Q: How can a binder cover exposed hydrophobic side chains while accommodating the charges around them? This site, on a TusA family sulfurtransferase from Asticcacaulis, presents both.

Target: MNEPEHFIDARGHRCPVPTLKLRKYLESLSAEAQVTLWADDPMVQIDVPHFCIKNNYILESSYKTDEFWVFVVTCAPRIKPYLMGVTSV

Starting 78-residue minibinder: DDEDDELEEIREFLFEFFKDLIEILEKIIKKMMKSDDSKENKDFIKILKKKYKDYKKMYKEFKENDPVRVKKFLKELN

Here is the predicted structure of the unmutated complex.
């Protein structure tokens, strides 16, 4: 059972606010990371996937629970692996 | 100052974002109205049409640099 390291609870906010929170969070990251977003405005089904495509973020999964939507987004690598000293994680 | 610069970056993002979403919503709404009469779909179409009108208004409002308007808008959404 893995807890997400990067998590945004945007339930109760209307679009485009959940996408703005996701944007700000992703822009603050300096390394490859995976971010989980919770949101309940039904418009996020359109807003979030478009944002990911436009900004070259990887939308790993999107699904609806009974109560809200969940998005898992990966920030693509910005630095070549050789320069980062890539090792096993 | 630095806050105004951050608000301007948000404005630019929203302007482009609304521009894209207006086009996407037009296509989705037109397609759904043509193909599906279910009550759930009719309710969802109503939500999309409202957001489409809101995004068209916001697109026009965010055309120019106006940090005060951006800050006010973000507060009104929350």
């Amino acid at each position: 059972m893995n807890e997400p390291e990067h998590f945004i609870d945007a339930r109760g906010h209307r679009c485009p606010v959940p996408t703005l929170k996701l944007r700000k969070y992703l822009e603050s990251l300096s390394a490859e990371a995976q971010v989980t977003l919770w949101a309940d405005d039904p418009m996020v089904q359109i807003d979030v996937p478009h944002f990911c495509i436009k900004n070259n973020y990887i939308l790993e999964s999107s699904y609806k629970t009974d109560e809200f939507w969940v998005f898992v987004v990966t920030c693509a690598p910005r630095i070549k692996p050789y320069l980062m000293g890539v090792t096993s994680v | 100052d630095d806050e105004d610069d951050e608000l301007e970056e948000i404005r630019e993002f929203l302007f482009e974002f609304f521009k894209d979403l207006i086009e996407i919503l037009e296509k989705i709404i037109k397609k759904m109205m043509k193909s599906d009469d279910s009550k759930e779909n009719k309710d969802f179409i109503k939500i999309l049409k409202k957001k489409y009108k809101d995004y068209k208004k916001m697109y026009k409002e965010f055309k120019e640099n106006d940090p005060v308007r951006v800050k006010k808008f973000l507060k009104e959404l929350n």

A: It has to balance packing against the cost of stripping water from polar groups. All structures and binding outcomes here are computational predictions, not measurements. Mutations are in the binder, and each variant is compared with its parent, the best design so far.

Q: Leu14 packs against target Pro16 and Leu20, while Lys51 meets target Asp41 and Met43. Does Leu14 to Lys with Lys51 to Arg bind more tightly?

A: No, far less tightly in the prediction. Arg51 keeps the Asp41 salt bridge but approaches target Arg14, and Lys14 makes no lasting contact. Repulsion and lost packing may both contribute.

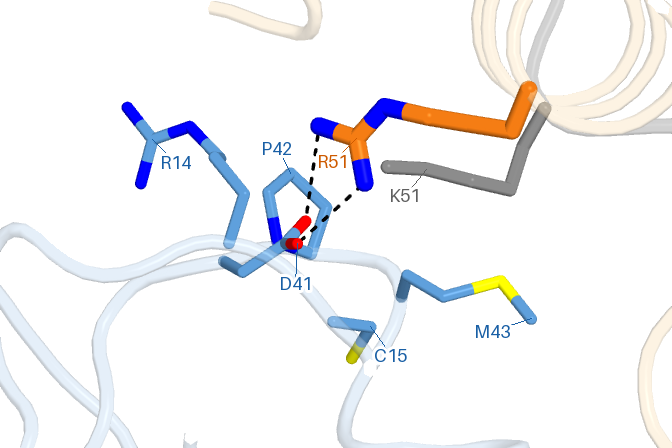
Lys51 to Arg near target Arg14 and Asp41, with the old side chain gray, the new orange and target residues blue. Dashes in these pictures mark polar contacts in a single prediction; the text goes by what most predictions agree on, which may be fewer bonds.

Q: Phe17 spans target Pro16, Thr19, Asp47 and His50. Does Phe17 to Met with Leu14 to Met lose affinity?

A: Yes, predicted affinity falls sharply. Met14 keeps leucine's partners, but Met17 reaches only target His50 and Phe51, suggesting that a flexible chain cannot replace the broad ring.

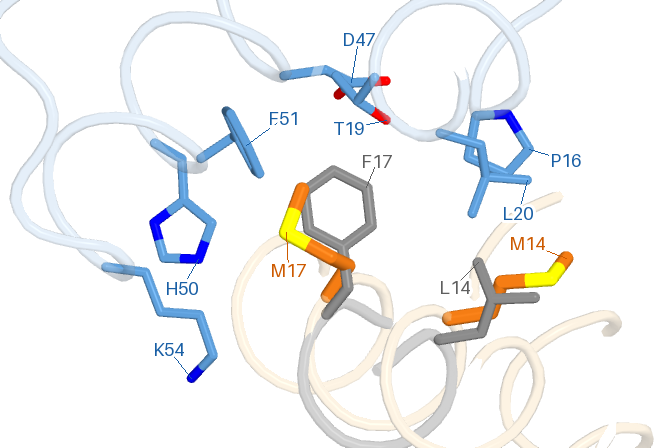
Phe17 to Met and Leu14 to Met, with target Pro16, Leu20 and His50.

Q: Phe13 lies against target Thr19, Leu20, Arg23 and Phe51; Glu76 has no stable partner. Does Phe13 to Leu with Glu76 to Gln improve affinity?

A: No, computed affinity drops steeply. No reliable bound structure emerges, so lost aromatic packing is only a plausible cause.

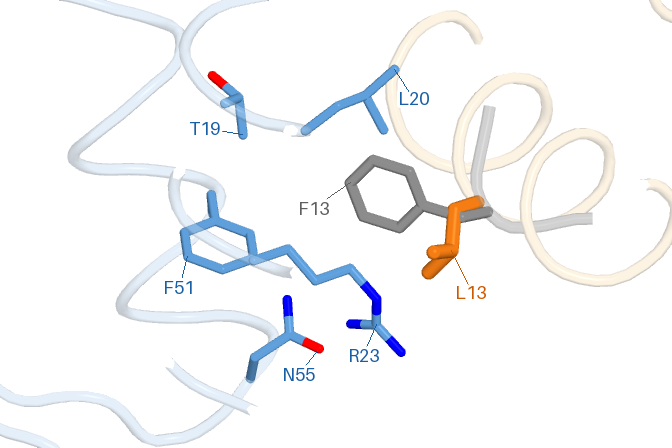
Phe13 to Leu, with target Thr19, Leu20, Arg23 and Phe51.

Q: Ile24 rests on target His50. Is Ile24 to Thr with Glu76 to Asp worth keeping?

A: No, modelled binding declines. Thr24 only grazes His50, and Asp76 has no partner. The smaller, polar threonine probably covers the ring less well.

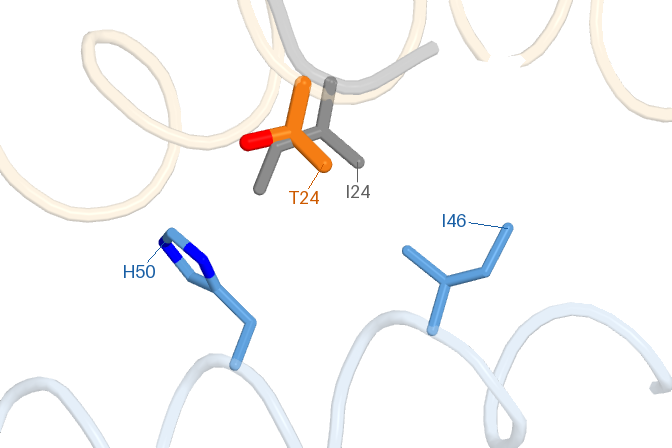
Ile24 to Thr, with target Ile46 and His50.

Q: Leu21 and Leu48 touch target Ile46, and Leu21 also meets His50. Do Phe13 to Tyr, Leu21 to Pro and Leu48 to Gln tighten binding?

A: No, predicted binding is far weaker, with no dependable placement. Proline may disrupt the first helix, though its effect is not isolated.

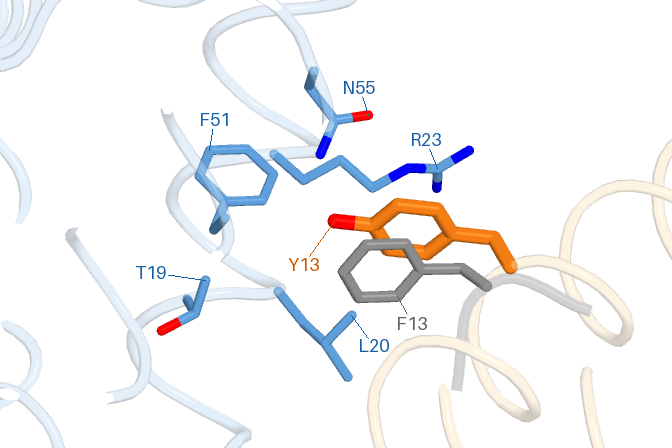
Phe13 to Tyr, with target Leu20, Arg23 and Phe51.

Q: Phe18 and Leu77 contact target Pro16, and Leu77 also Val17. Do Phe18 to Arg, Glu76 to Gln and Leu77 to Gln cost affinity?

A: Yes, a large loss is expected. Gln77 retains Val17, but none of the new residues covers Pro16, which likely prefers nonpolar neighbors.

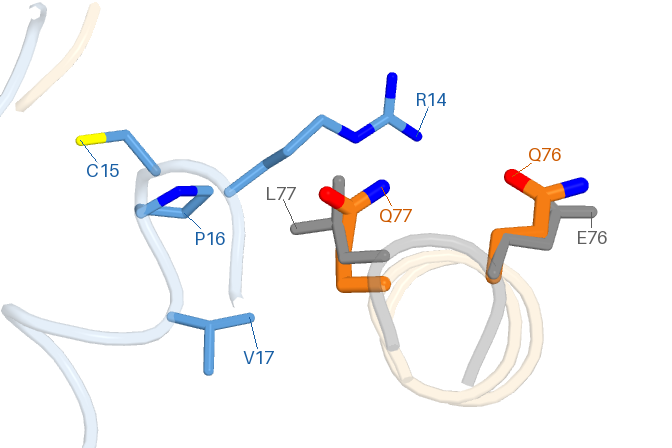
Leu77 to Gln and Glu76 to Gln, with target Pro16 and Val17.

Q: Ile47 touches target Pro42, while Met32 has no regular contact. Do Leu21 to Met, Met32 to Leu and Ile47 to Thr improve affinity?

A: No, predicted affinity drops. Met21 keeps leucine's contacts and adds target Asp47, but Thr47 lets go of Pro42, a possible cause.

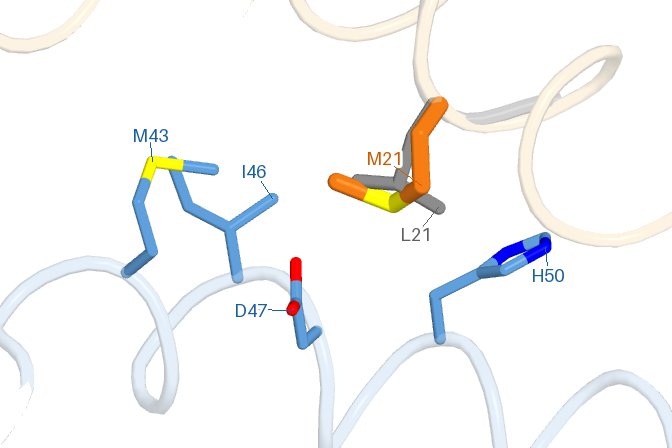
Leu21 to Met, with target Ile46, Asp47 and His50.

Q: Asp20 hydrogen-bonds to target His50 and pairs with Lys54. Are Phe13 to Gln, Asp20 to His and Ile24 to Tyr worth adopting?

A: No, computed binding declines greatly, and the complex is too uncertain to read. Removing both an aromatic contact and a salt bridge may be responsible.

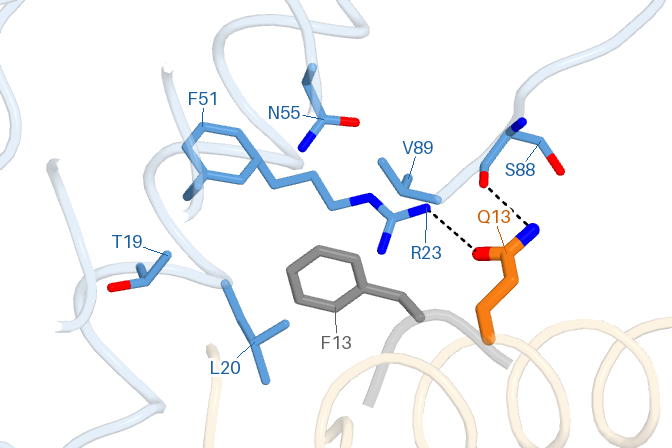
Phe13 to Gln, with target Leu20, Arg23 and Phe51.

Q: Ile10 skims target Leu20 and Arg23, and Leu25 meets target Met43. Do Ile10 to Lys, Phe17 to Lys and Leu25 to Val tighten binding?

A: No, modelled binding is much looser. Lys10 contacts Leu20, Val25 keeps Met43, and Lys17 forms a hydrogen bond and a salt bridge with target Thr19 and Asp47, respectively. These apparently cannot repay the lost ring and reduced contact with target His50.

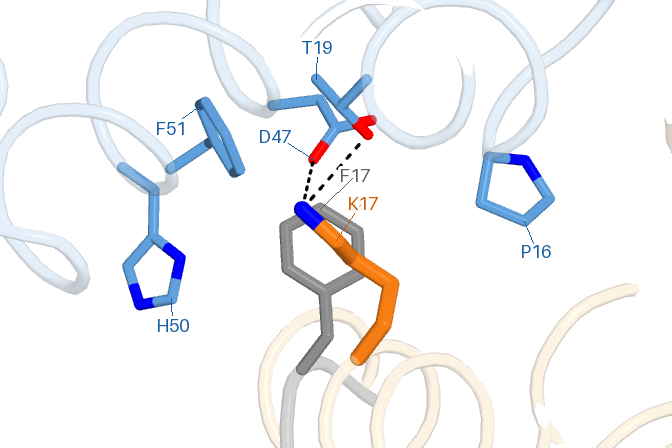
Phe17 to Lys, with target Thr19, Asp47 and His50.

Q: Glu9 brushes target Arg23, and Ile28 sits against target Ile46. Does combining Glu9 to Asp, Ile28 to Glu and Lys51 to Gln lose affinity?

A: No, it gains predicted affinity and becomes the parent. Asp9 forms a salt bridge with Arg23, despite nearby target Glu27. Glu28 hardly reaches Ile46, and Gln51 keeps target Met43 but gives up Asp41. The new bridge may help, but no single mutation can be credited.

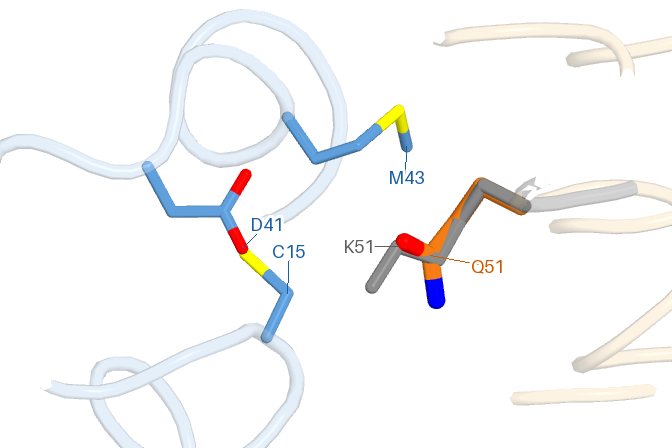
Lys51 to Gln, with target Cys15, Asp41 and Met43.

Q: Neither Asp2 nor Leu7 consistently touches the target. Does Asp2 to Arg with Leu7 to Lys improve on this new parent?

A: No, expected affinity drops. Neither replacement engages the target, and contacts offer no clear explanation.

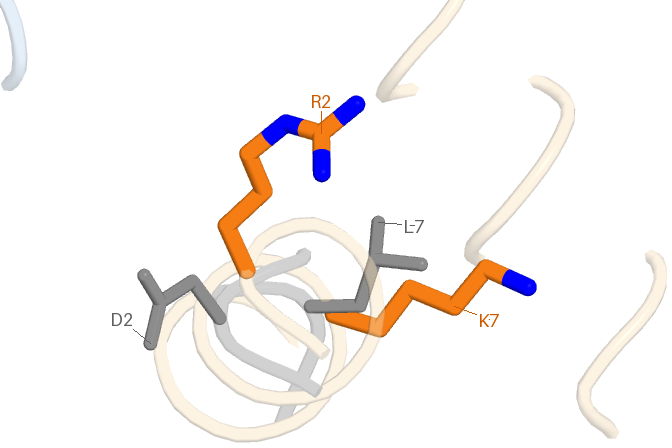
Asp2 to Arg and Leu7 to Lys, with no target residue close enough to draw.

Q: Tyr55 hydrogen-bonds to target Asp47. Is Tyr55 to Trp with Asp9 to Thr worth keeping?

A: No, predicted binding declines sharply. Trp55 lies against target Cys15 and Pro16 without that bond, and Thr9 loses the Arg23 bridge. Both polar losses probably matter.

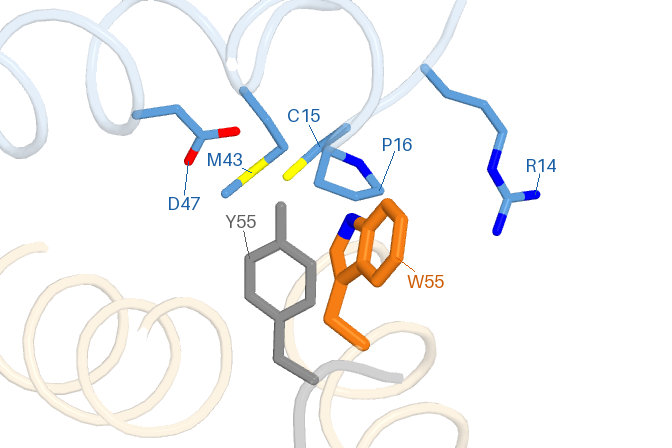
Tyr55 to Trp, with target Cys15, Pro16 and Asp47.

Q: Does Tyr55 to Leu bind more tightly when paired with Leu14 to Ile, at the contact with target Pro16 and Leu20?

A: No, far less tightly, as computed. Ile14 keeps both partners, whereas Leu55 merely brushes target Cys15 and Met43. The missing Asp47 bond is again a suspect.

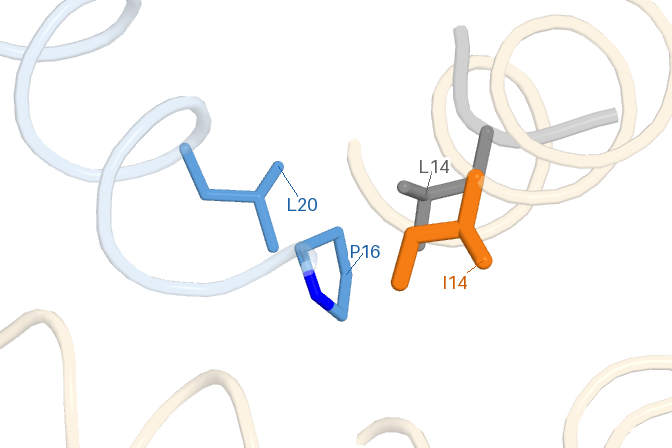
Leu14 to Ile, with target Pro16 and Leu20.

Q: Do Phe13 to Ile and Phe18 to Glu, replacing rings beside target Phe51 and Pro16, cost affinity?

A: Yes, the predicted loss is large. No trustworthy binding arrangement remains, perhaps because too much nonpolar surface is gone.

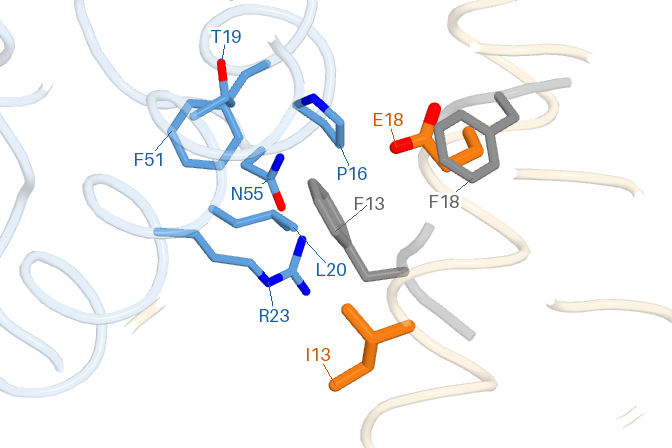
Phe13 to Ile and Phe18 to Glu, with target Pro16, Leu20 and Phe51.

Q: In this parent, Ile47 contacts target Pro42 and Met43, Glu76 grazes target Arg14, and Lys49 has no partner. Do Ile47 to Thr, Lys49 to Leu and Glu76 to Ile improve affinity?

A: No, modelled affinity drops greatly. Ile76 takes over target Val17 from binder Leu77, while Thr47 disengages. Lost packing around Pro42 and Met43 may contribute.

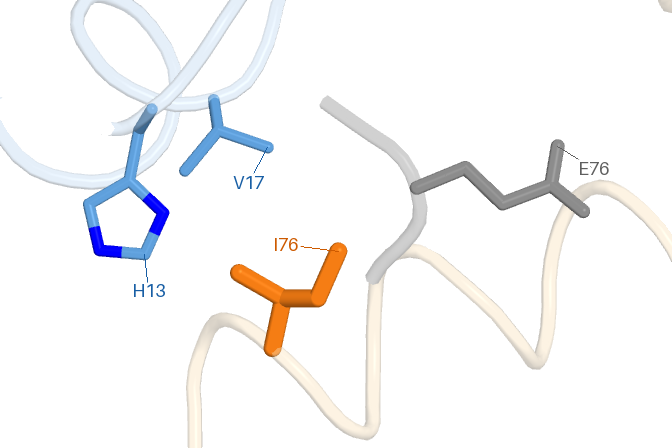
Glu76 to Ile near target His13 and Val17, with the parent overlaid on the new pose.

Q: What about Ile10 to Thr, Asp20 to Ala and Gln51 to Asp, beside target Leu20, His50 and Met43, respectively? Are they worth adopting?

A: No, expected binding declines steeply, leaving no clear placement. Alanine cannot make Asp20's polar bonds, and Asp51 might repel target Asp41.

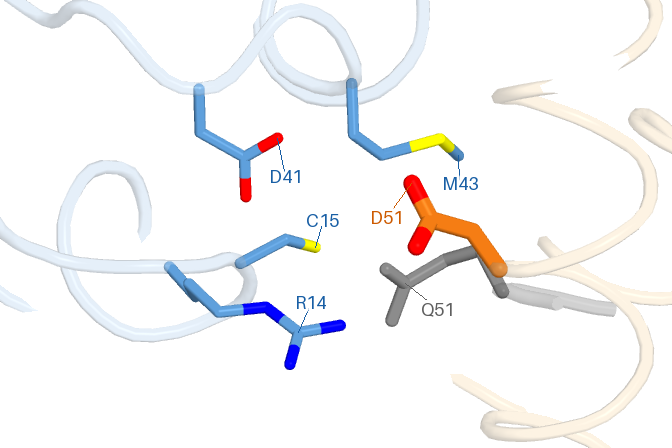
Gln51 to Asp, with target Arg14, Asp41 and Met43.

Q: Do Ile10 to Thr, Tyr55 to His and Leu77 to Met, beside target Leu20, Asp47 and Val17, tighten binding?

A: No, predicted binding is weaker. Thr10 meets Leu20, His55 keeps the Asp47 bond, and Met77 reaches target Leu20, Lys21 and Lys24. However, the binder shifts, parting its Phe17 from Pro16 and breaking its Asp20 hydrogen bond to His50, which may outweigh those contacts.

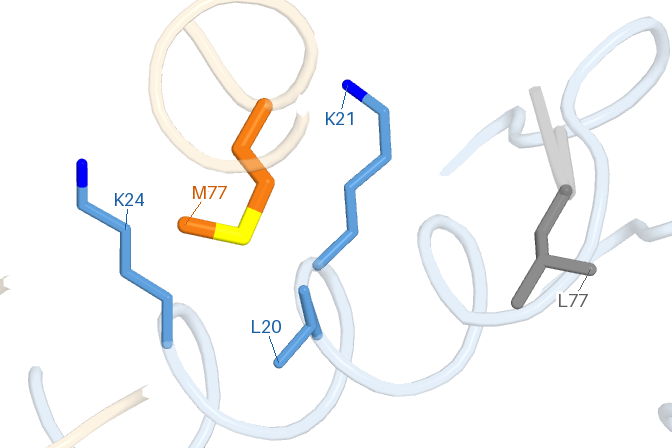
Leu77 to Met near target Leu20, Lys21 and Lys24, with the parent overlaid on the new pose.

Q: Phe44 touches target Pro42. Does Phe44 to Trp with Glu76 to Ile lose affinity?

A: No, computed affinity rises, and both mutations stay. Trp44 spans target Pro42, Met43 and Ile46, while Ile76 meets Val17. Broader hydrophobic coverage is the likely reason, though neither mutation is tested alone and Ile76 also occurs in a much weaker variant.

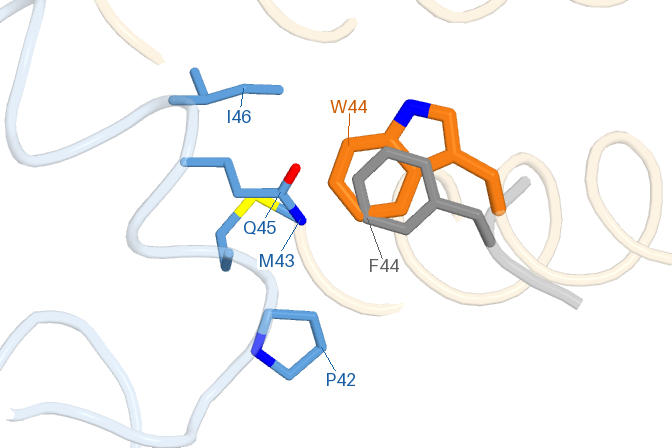
Phe44 to Trp, with target Pro42, Met43 and Ile46.

Q: Which design is best overall?

A: That one, predicted to bind far better than the start. It carries Glu9 to Asp, Ile28 to Glu, Phe44 to Trp, Lys51 to Gln and Glu76 to Ile.

Its sequence: DDEDDELEDIREFLFEFFKDLIEILEKEIKKMMKSDDSKENKDWIKILKKQYKDYKKMYKEFKENDPVRVKKFLKILN

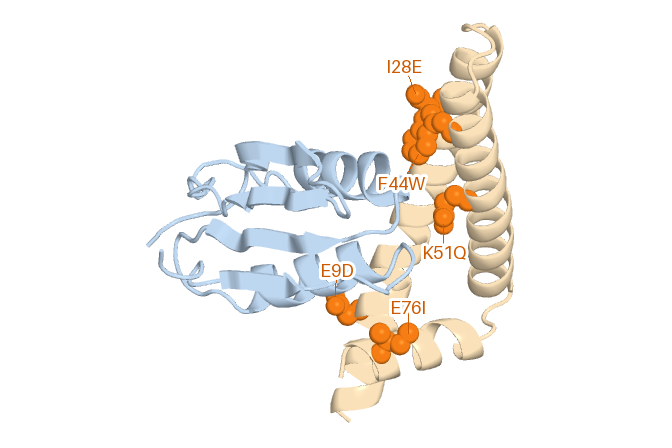
The final complex, with the target pale blue, the binder pale orange and changed side chains as orange spheres.

Q: What does this target want from a binder?

A: The predictions favor a broad nonpolar face. Binder Phe13, Leu14, Phe17 and Phe18 cover the patch around target Pro16, Leu20 and Phe51, while binder Leu21 and Ile24 cover target His50. A large aromatic at binder position 44 and aliphatic side chains at 47 and 76 extend coverage to target Pro42, Met43 and Val17.

They also favor well-placed polar partners: binder Asp9 for target Arg23, Asp20 for target His50 and Lys54, and Tyr55 for target Asp47. They disfavor replacing the first helix's aromatic rings, putting charge or proline into its hydrophobic face, and shrinking its Ile24 or the second helix's Ile47 to threonine. Because every variant combines mutations, each of these preferences remains an inference.